# Shaping an antibody against a Pseudomonas DUF3077 protein

The target, a DUF3077 domain-containing protein from Pseudomonas: MVASENISEMTMKKLVPDPPVTDLTYQAAKSQATQVMDILSNTILQYLDAEAPDLRSTLLENMSTQTALLHALLAHIKAQEAQA

The starting binder, an antibody Fv: VH: EVQLQESGPSLVKPSQTLSLTCSVTGDTNKIRILSWIRKFPGNKLEYMGYIFKFGFTKYHPSLKSRISITRDTSKNQHYLQLSSVTTEDTATYYCANFSLDYWGEGTLVTVSA VL: DIVLTQSPATLSVTPGDSVSLSCRASQSVEMMLHWYQQKSHESPRLLIKYTDYRASGIPSRFSGSGSGTDFTLSINSVETEDFGMYFCQQAYIFPYTFGGGTKLEIK

A model of the two together, with the target as the first chain:
Amino acid sequence: MVASENISEMTMKKLVPDPPVTDLTYQAAKSQATQVMDILSNTILQYLDAEAPDLRSTLLENMSTQTALLHALLAHIKAQEAQA
Amino acid sequence: EVQLQESGPSLVKPSQTLSLTCSVTGDTNKIRILSWIRKFPGNKLEYMGYIFKFGFTKYHPSLKSRISITRDTSKNQHYLQLSSVTTEDTATYYCANFSLDYWGEGTLVTVSA
Amino acid sequence: DIVLTQSPATLSVTPGDSVSLSCRASQSVEMMLHWYQQKSHESPRLLIKYTDYRASGIPSRFSGSGSGTDFTLSINSVETEDFGMYFCQQAYIFPYTFGGGTKLEIK
Repeated sequence: MVASENISEMTMKKLVPDPPVTDLTYQAAKSQATQVMDILSNTILQYLDAEAPDLRSTLLENMSTQTALLHALLAHIKAQEAQA
Repeated sequence: EVQLQESGPSLVKPSQTLSLTCSVTGDTNKIRILSWIRKFPGNKLEYMGYIFKFGFTKYHPSLKSRISITRDTSKNQHYLQLSSVTTEDTATYYCANFSLDYWGEGTLVTVSA
Repeated sequence: DIVLTQSPATLSVTPGDSVSLSCRASQSVEMMLHWYQQKSHESPRLLIKYTDYRASGIPSRFSGSGSGTDFTLSINSVETEDFGMYFCQQAYIFPYTFGGGTKLEIK
């Protein structure tokens, strides 16, 4: 259980940009969205291969966090394109 | 319990295509994503690529023009083809699951004129 | 590609010693770092997944730890069957990469 929580917290902190998503330039947001997509894809594959229930639960939490971040990045990109 | 076993020729000439088979026996449901890894002389390991159920593949960028990973689901067999080989492709080749908990025994392939 | 640097290259110890093996990544791999053992003429064997998650059947004398780019495999009271090669591997960003290995040998 501790390892599961640590993976979830560490993944979340590493994926959230410093500064907030709304402060990113258009190009930075696109670059980070690509990176989050790669990480999410890897996390999905790890989940599909995992057998231990606590590990599977942690990987699902990571996917949820990565999906939320990707959603925010795409919304920011869309807003910037509307203003151009 | 699942077993993985590599098979194929141990000697391949430069410019030819290296072809290996991975046979999966026992609890085959434990192998959903099949990976190929090679170990060079000097203990350097390389994750060559993988094939997912439904045939999706991902390949190491340095091999992308020369590598093919395929499967025959009816035979529980997976295949590695590496074209245009050179002596630098001499390695022990392993098949494994994606997370590398289950490994085949490995097969040494020597590329030599 | 993410480079993993393992140190030391060779570690000579007497059975019963406790040791630590280092793996350093060229950029953060978060917790997506695995450890493998490989003995002569054998296939690699998974020891530790995700930094500190011991694989099924692995003795409790093996443990993993780390933060950011720095990871450690610890072996408390090395046994004679523990001698061999140890590799770290990142599973964070494809292509997944391995460290160069640490050889654990008898002094």

The site is mostly helical and lies largely between target Q35 and Q66, a stretch that mixes polar, acidic and hydrophobic side chains, with a few more residues near the N-terminus. Every structure and binding effect here is computed, and none is measured.

Each trial modifies the incumbent, the best design so far. Antibody residues are marked heavy or light, and numbering runs sequentially along each chain.

## The loops of both chains

Problem 1: The starting antibody has no reliably modelled position on the target, so its contacts are unknown. Is light E30Q, in CDR-L1, expected to enhance or reduce affinity?

Solution: It is expected to do neither. Removing the charge leaves the placement uncertain, and the starting design remains the incumbent.

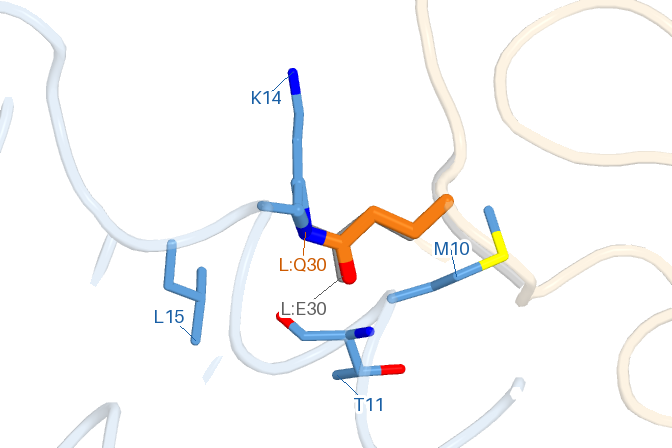
Light E30Q is shown with target M10, T11, K14 and L15, the old side chain in gray, the new in orange and the target's residues in blue. These views use one predicted model apiece and draw its polar contacts as dashes; the description keeps to bonds found in a majority of the models.

Problem 2: Would heavy R32K in CDR-H1, heavy F52H in CDR-H2 and light K49H in the framework be worth keeping?

Solution: Not especially; predicted binding barely changes. There is still no trustworthy interface to interpret, and the set is dropped.

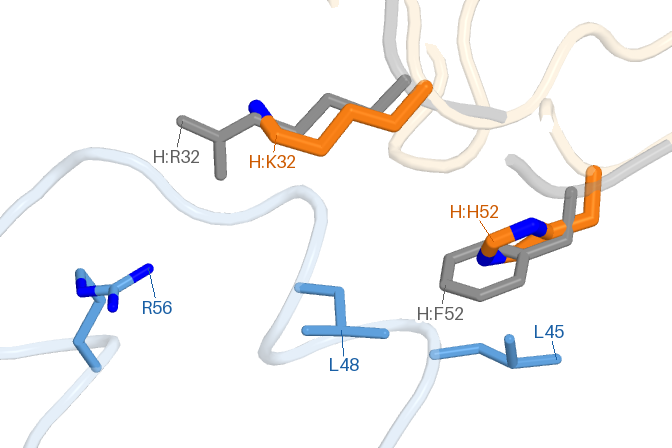
Heavy R32K and F52H appear with target L45, L48 and R56.

Problem 3: Are heavy K30Y, heavy Y50E and light Y96Q together predicted to strengthen or weaken binding?

Solution: They are predicted to weaken it and are discarded. Neither version docks convincingly, so contacts cannot explain the decline.

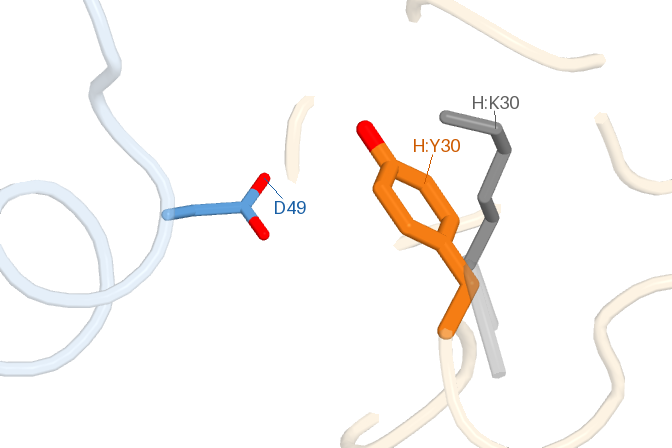
Heavy K30Y appears with target D49, the old binder laid onto the new pose.

## CDR-H3 and CDR-L3

Problem 4: Heavy F98 in CDR-H3 and light Y96 in CDR-L3 have no assignable partners. What are heavy F98G and light Y96F expected to do to affinity?

Solution: They are expected to enhance it, and both enter the incumbent. A credible pose emerges, with light F96 resting against target N42 and heavy G98 grazing target D49. Shedding a ring or a hydroxyl may help the loops settle, but the trial cannot separate the two.

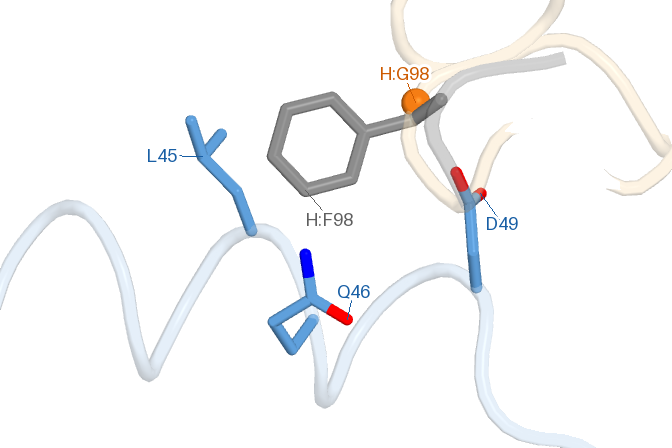
Heavy F98G is drawn with target L45, Q46 and D49.

Problem 5: Light A91, in CDR-L3, just brushes target N42 and Q46. Would light A91Y be worth adopting?

Solution: No, modelled binding declines, and alanine stays. The pose becomes uncertain again, suggesting that a large ring does not fit here.

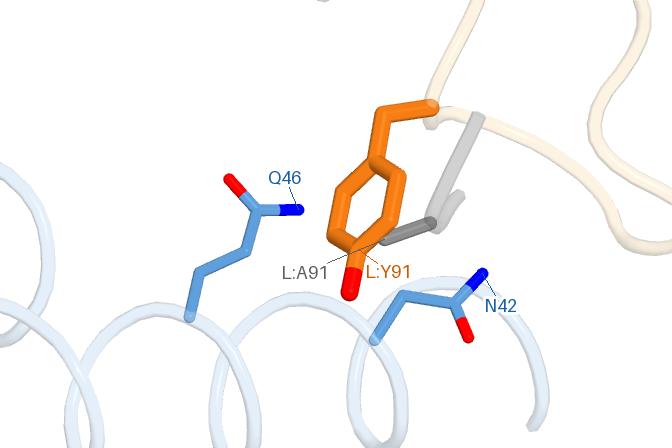
Light A91Y is drawn with target N42 and Q46.

Problem 6: Starting from the same faint contacts, is light A91S predicted to strengthen or weaken binding?

Solution: It is predicted to strengthen it and is carried forward. Light S91 hydrogen-bonds to target Q46 through both backbone and side chain. A hydroxyl probably suits this spot because it engages the glutamine's amide while adding little bulk.

Other contacts rearrange too. Among them, heavy F52 gains packing on target L45 and heavy K58 a hydrogen bond to target N42, while light H34 loses its bond to target Q46.

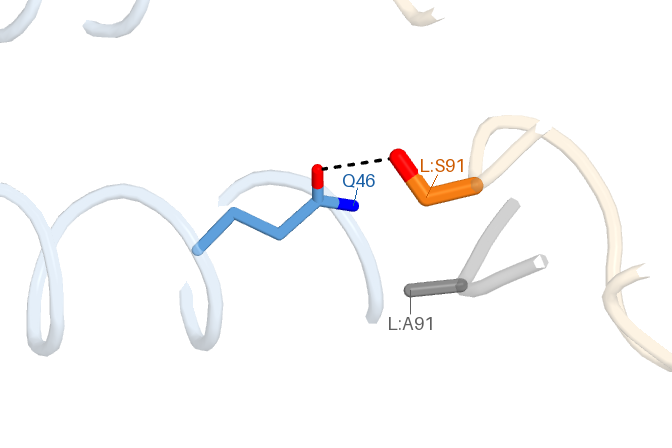
Light A91S is shown with target Q46.

Problem 7: Heavy S99, in CDR-H3, makes a backbone hydrogen bond to target D49. Is heavy S99D expected to raise or lower affinity?

Solution: Expected affinity holds about level, so serine stays. The new aspartate puts a negative charge near target D49, while heavy R32 gains a salt bridge to that same residue. Repulsion and attraction may roughly cancel.

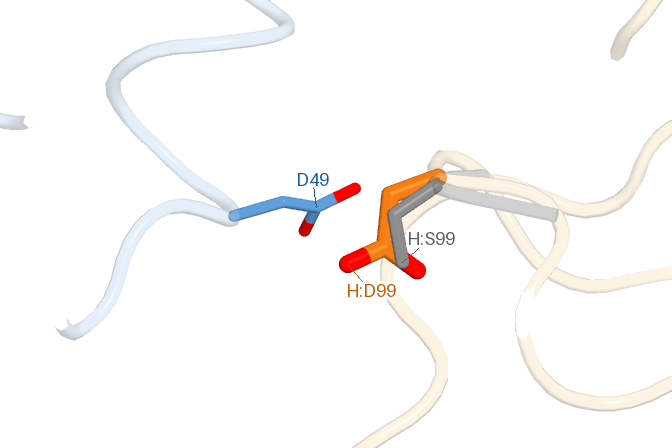
Heavy S99D is shown with target D49.

## CDR-L1, CDR-L2 and the heavy loops

Problem 8: Light M32, in CDR-L1, lies against target T43. Would light M32Y earn a place?

Solution: Yes, predicted binding improves greatly, and it joins the incumbent. The tyrosine packs against target T43 and Q46 and hydrogen-bonds to target T43, N62 and Q66. Its likely advantage is a rigid ring tipped with a hydroxyl, which can satisfy a polar cluster as methionine cannot. The pose also shifts, bringing light I93 against target Q35 at the cost of some packing by light M31 and Y50.

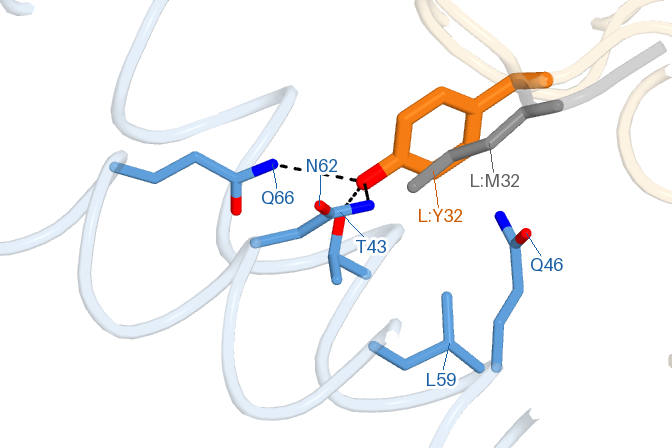
Light M32Y appears with target T43, Q46, L59, N62 and Q66.

Problem 9: In CDR-L2, light Y50 hydrogen-bonds to target Q46 and leans on target L55 and L59. Light Y53 touches target L55 and hydrogen-bonds to target T58. Is light Y50P with light Y53W predicted to tighten or loosen binding?

Solution: The pair is predicted to loosen it and is dropped. Both new residues retain only target L55, the pose moves, and light Y32 loses its bond to target Q66. The missing hydroxyls are a plausible cause, though proline may also distort the loop.

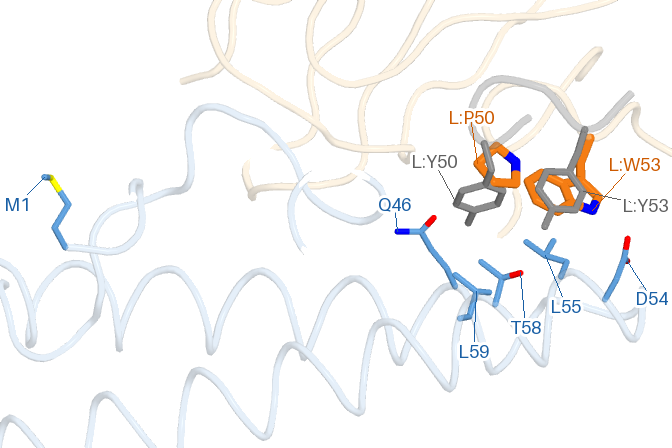
Light Y50P and Y53W appear with target Q46, L55, T58 and L59.

Problem 10: Heavy R32 skims target L48, D49 and E51, heavy G98 grazes target D49, and light T51 in CDR-L2 has no stable partner. Are heavy R32K, heavy G98F and light T51F expected to enhance or reduce affinity?

Solution: They are expected to enhance it, and all are kept. In a shifted pose, heavy F98 covers target L45 and Q46, light F51 meets target I7 and M10, and heavy K32 only brushes target L48. Heavy N97 gains a hydrogen bond to target D49 and light Y53 one to target D54, although the acidic heavy D101 now approaches target D49.

Added hydrophobic packing may explain the gain, but no substitution is isolated. The return of heavy F98 also shows that glycine is not required there for a credible pose.

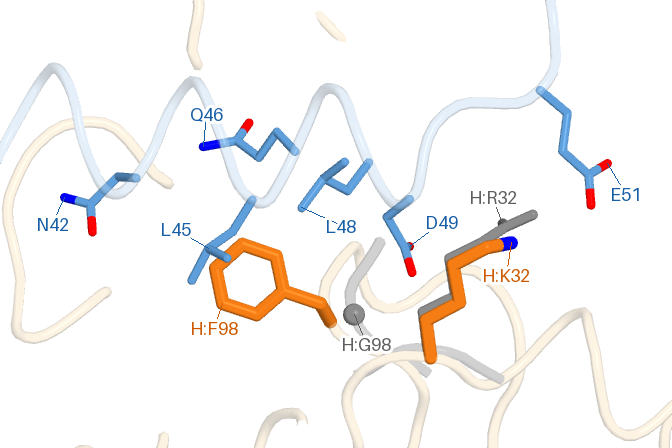
Heavy G98F and R32K are drawn with target L45, Q46, L48, D49 and E51.

## Around target N42, Q46 and L55

Problem 11: Light S91 hydrogen-bonds to target Q46, and light F96 rests on target N42. Would light S91K with light F96I be worth keeping?

Solution: No, computed binding falls sharply, and the incumbent stands. Light K91 lies against target Q46 and keeps the backbone bond but loses the side-chain one, while light I96 makes no lasting contact. Crowding by lysine and loss of the ring could both contribute.

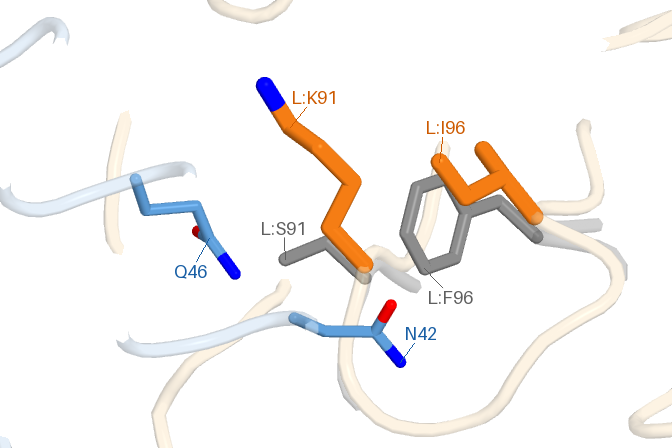
Light S91K and F96I are shown with target N42 and Q46.

Problem 12: Heavy D101, in CDR-H3, sits near target D49. Light Y50 engages target Q46, L55 and L59, and light F96 touches target N42. Are heavy D101E, light Y50L and light F96R predicted to strengthen or weaken binding?

Solution: They are predicted to weaken it and are set aside. Light L50 retains both target leucines but cannot hydrogen-bond to target Q46 through its side chain. Heavy E101 and light R96 hold no steady contacts, and light F51 and Y53 lose some of theirs. These losses apparently outweigh any relief of charge repulsion.

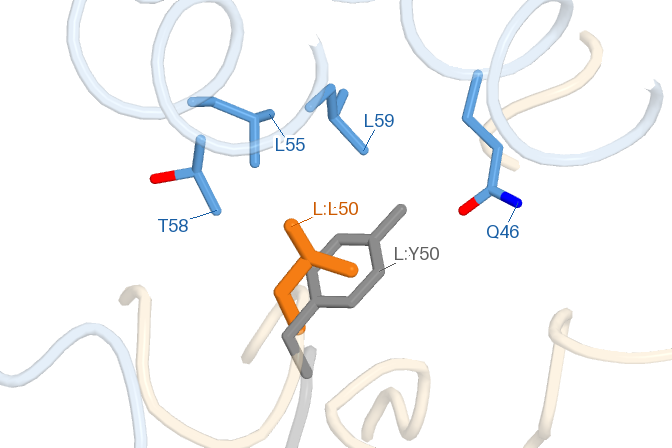
Light Y50L is shown with target Q46, L55, T58 and L59.

Problem 13: Light F51 touches target I7 and M10, light Y53 meets target M1 and D54, and light S91 bonds to target Q46. How is affinity expected to respond to light F51Y, Y53G and S91R?

Solution: It is expected to drop, so none is kept. Light Y51 packs against target M10 and K13, but light G53 loses touch with the target and light R91 keeps only the backbone bond. Light Y32 and Y50 also give up contacts, suggesting that the disturbance spreads across the light chain's face.

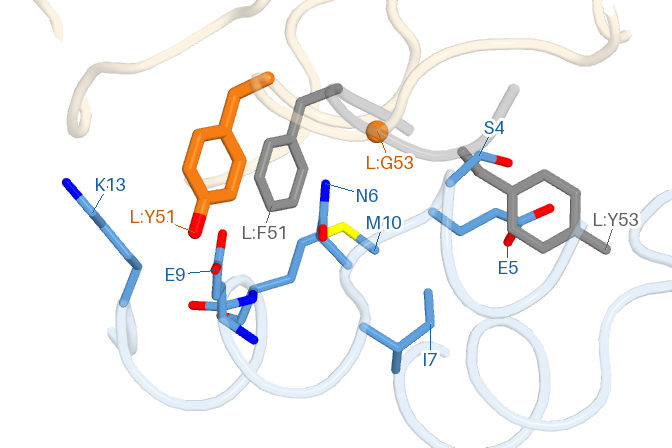
Light F51Y and Y53G appear with target residues including I7, M10 and K13.

## From target D38 across to CDR-L2

Problem 14: Heavy K58, in CDR-H2, forms a salt bridge with target D38. Light E30 has no regular partner, and light F51 touches target I7 and M10. Would heavy K58R, light E30Q and light F51A be worth adopting?

Solution: Not especially; predicted binding hardly moves, and the incumbent stays. Arginine preserves the salt bridge, while light Q30 and A51 make no persistent contact. The packing of light F51 may therefore be dispensable, unless the other substitutions mask its loss.

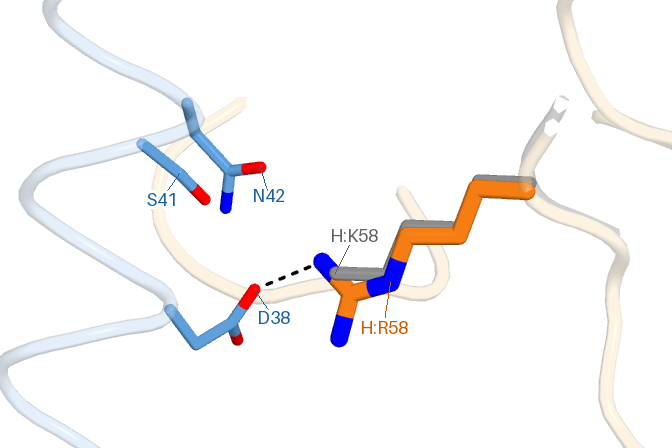
Heavy K58R is drawn with target D38, S41 and N42.

Problem 15: Light I93, in CDR-L3, lies against target Q35 and I39. Is light I93L, combined with the same heavy K58R and light F51A, predicted to strengthen or weaken binding?

Solution: Neither; predicted binding stays about the same, and the set is not kept. Light L93 adds packing on target D38, heavy R58 adds a hydrogen bond to target N42, and light A51 again lacks a partner. The conservative swaps seem tolerated, though their extra contacts bring no net gain here.

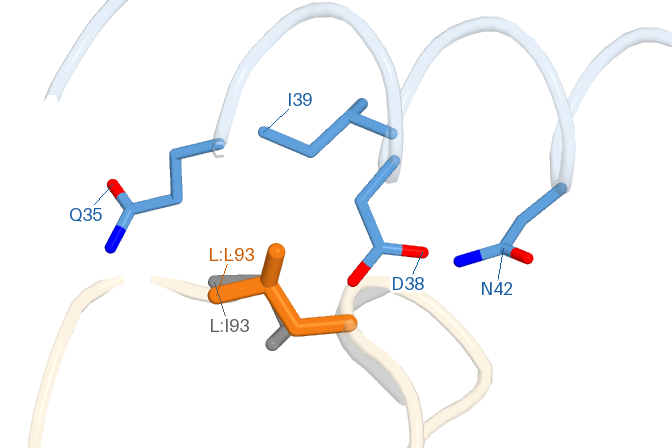
Light I93L is drawn with target Q35, D38, I39 and N42.

Problem 16: Light Y50 bonds to target Q46 while covering target L55 and L59. Is light Y50D alone expected to enhance or reduce affinity?

Solution: It is expected to reduce it, so tyrosine stays. Aspartate keeps only target L55, light Y53 lets go of target D54, and light Y32 loses packing on target T43. A short, charged side chain probably suits the leucines poorly and cannot reach the glutamine.

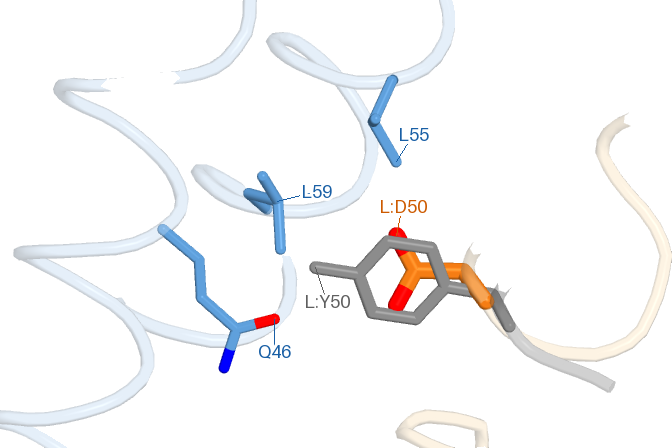
Light Y50D appears with target Q46, L55 and L59.

## The whole interface

The best design comes from trial 10. It carries heavy R32K and light M32Y, T51F, A91S and Y96F, has a confidently modelled interface, and is predicted to bind far better than the start.

Its sequence: VH: EVQLQESGPSLVKPSQTLSLTCSVTGDTNKIKILSWIRKFPGNKLEYMGYIFKFGFTKYHPSLKSRISITRDTSKNQHYLQLSSVTTEDTATYYCANFSLDYWGEGTLVTVSA VL: DIVLTQSPATLSVTPGDSVSLSCRASQSVEMYLHWYQQKSHESPRLLIKYFDYRASGIPSRFSGSGSGTDFTLSINSVETEDFGMYFCQQSYIFPFTFGGGTKLEIK

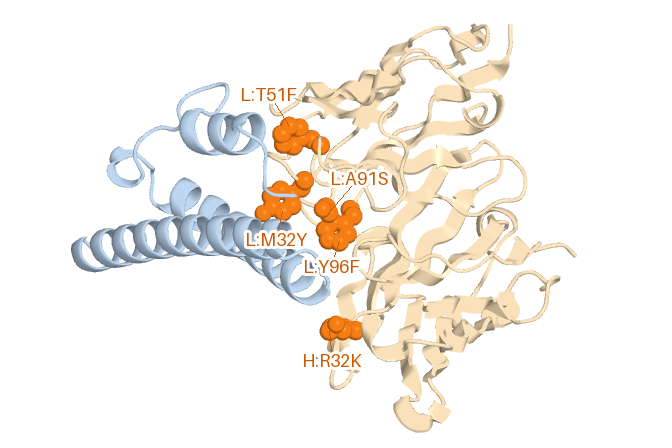
The final complex shows the target in pale blue and the binder in pale orange, with side chains that differ from the start as orange spheres.

The predictions favor surrounding target Q46 with side chains that fit closely and offer hydrogen bonds. Single substitutions give the clearest evidence: tyrosine at light 32 to reach target T43, N62 and Q66, a small serine at light 91, and tyrosine at light 50 to span target Q46, L55 and L59.

With less direct support, they favor aromatic rings at light 96 against target N42, heavy 98 against target L45 and Q46, and light 53 against target D54. Either lysine or arginine at heavy 58 pairs with target D38, and light 51 and 93 appear forgiving.

The predictions argue against bulky residues at light 91 and against giving up the tyrosine at light 50. Replacing the ring at light 96 also fares poorly, though only in combination with other substitutions, and an extra acid beside target D49 brings no computed benefit.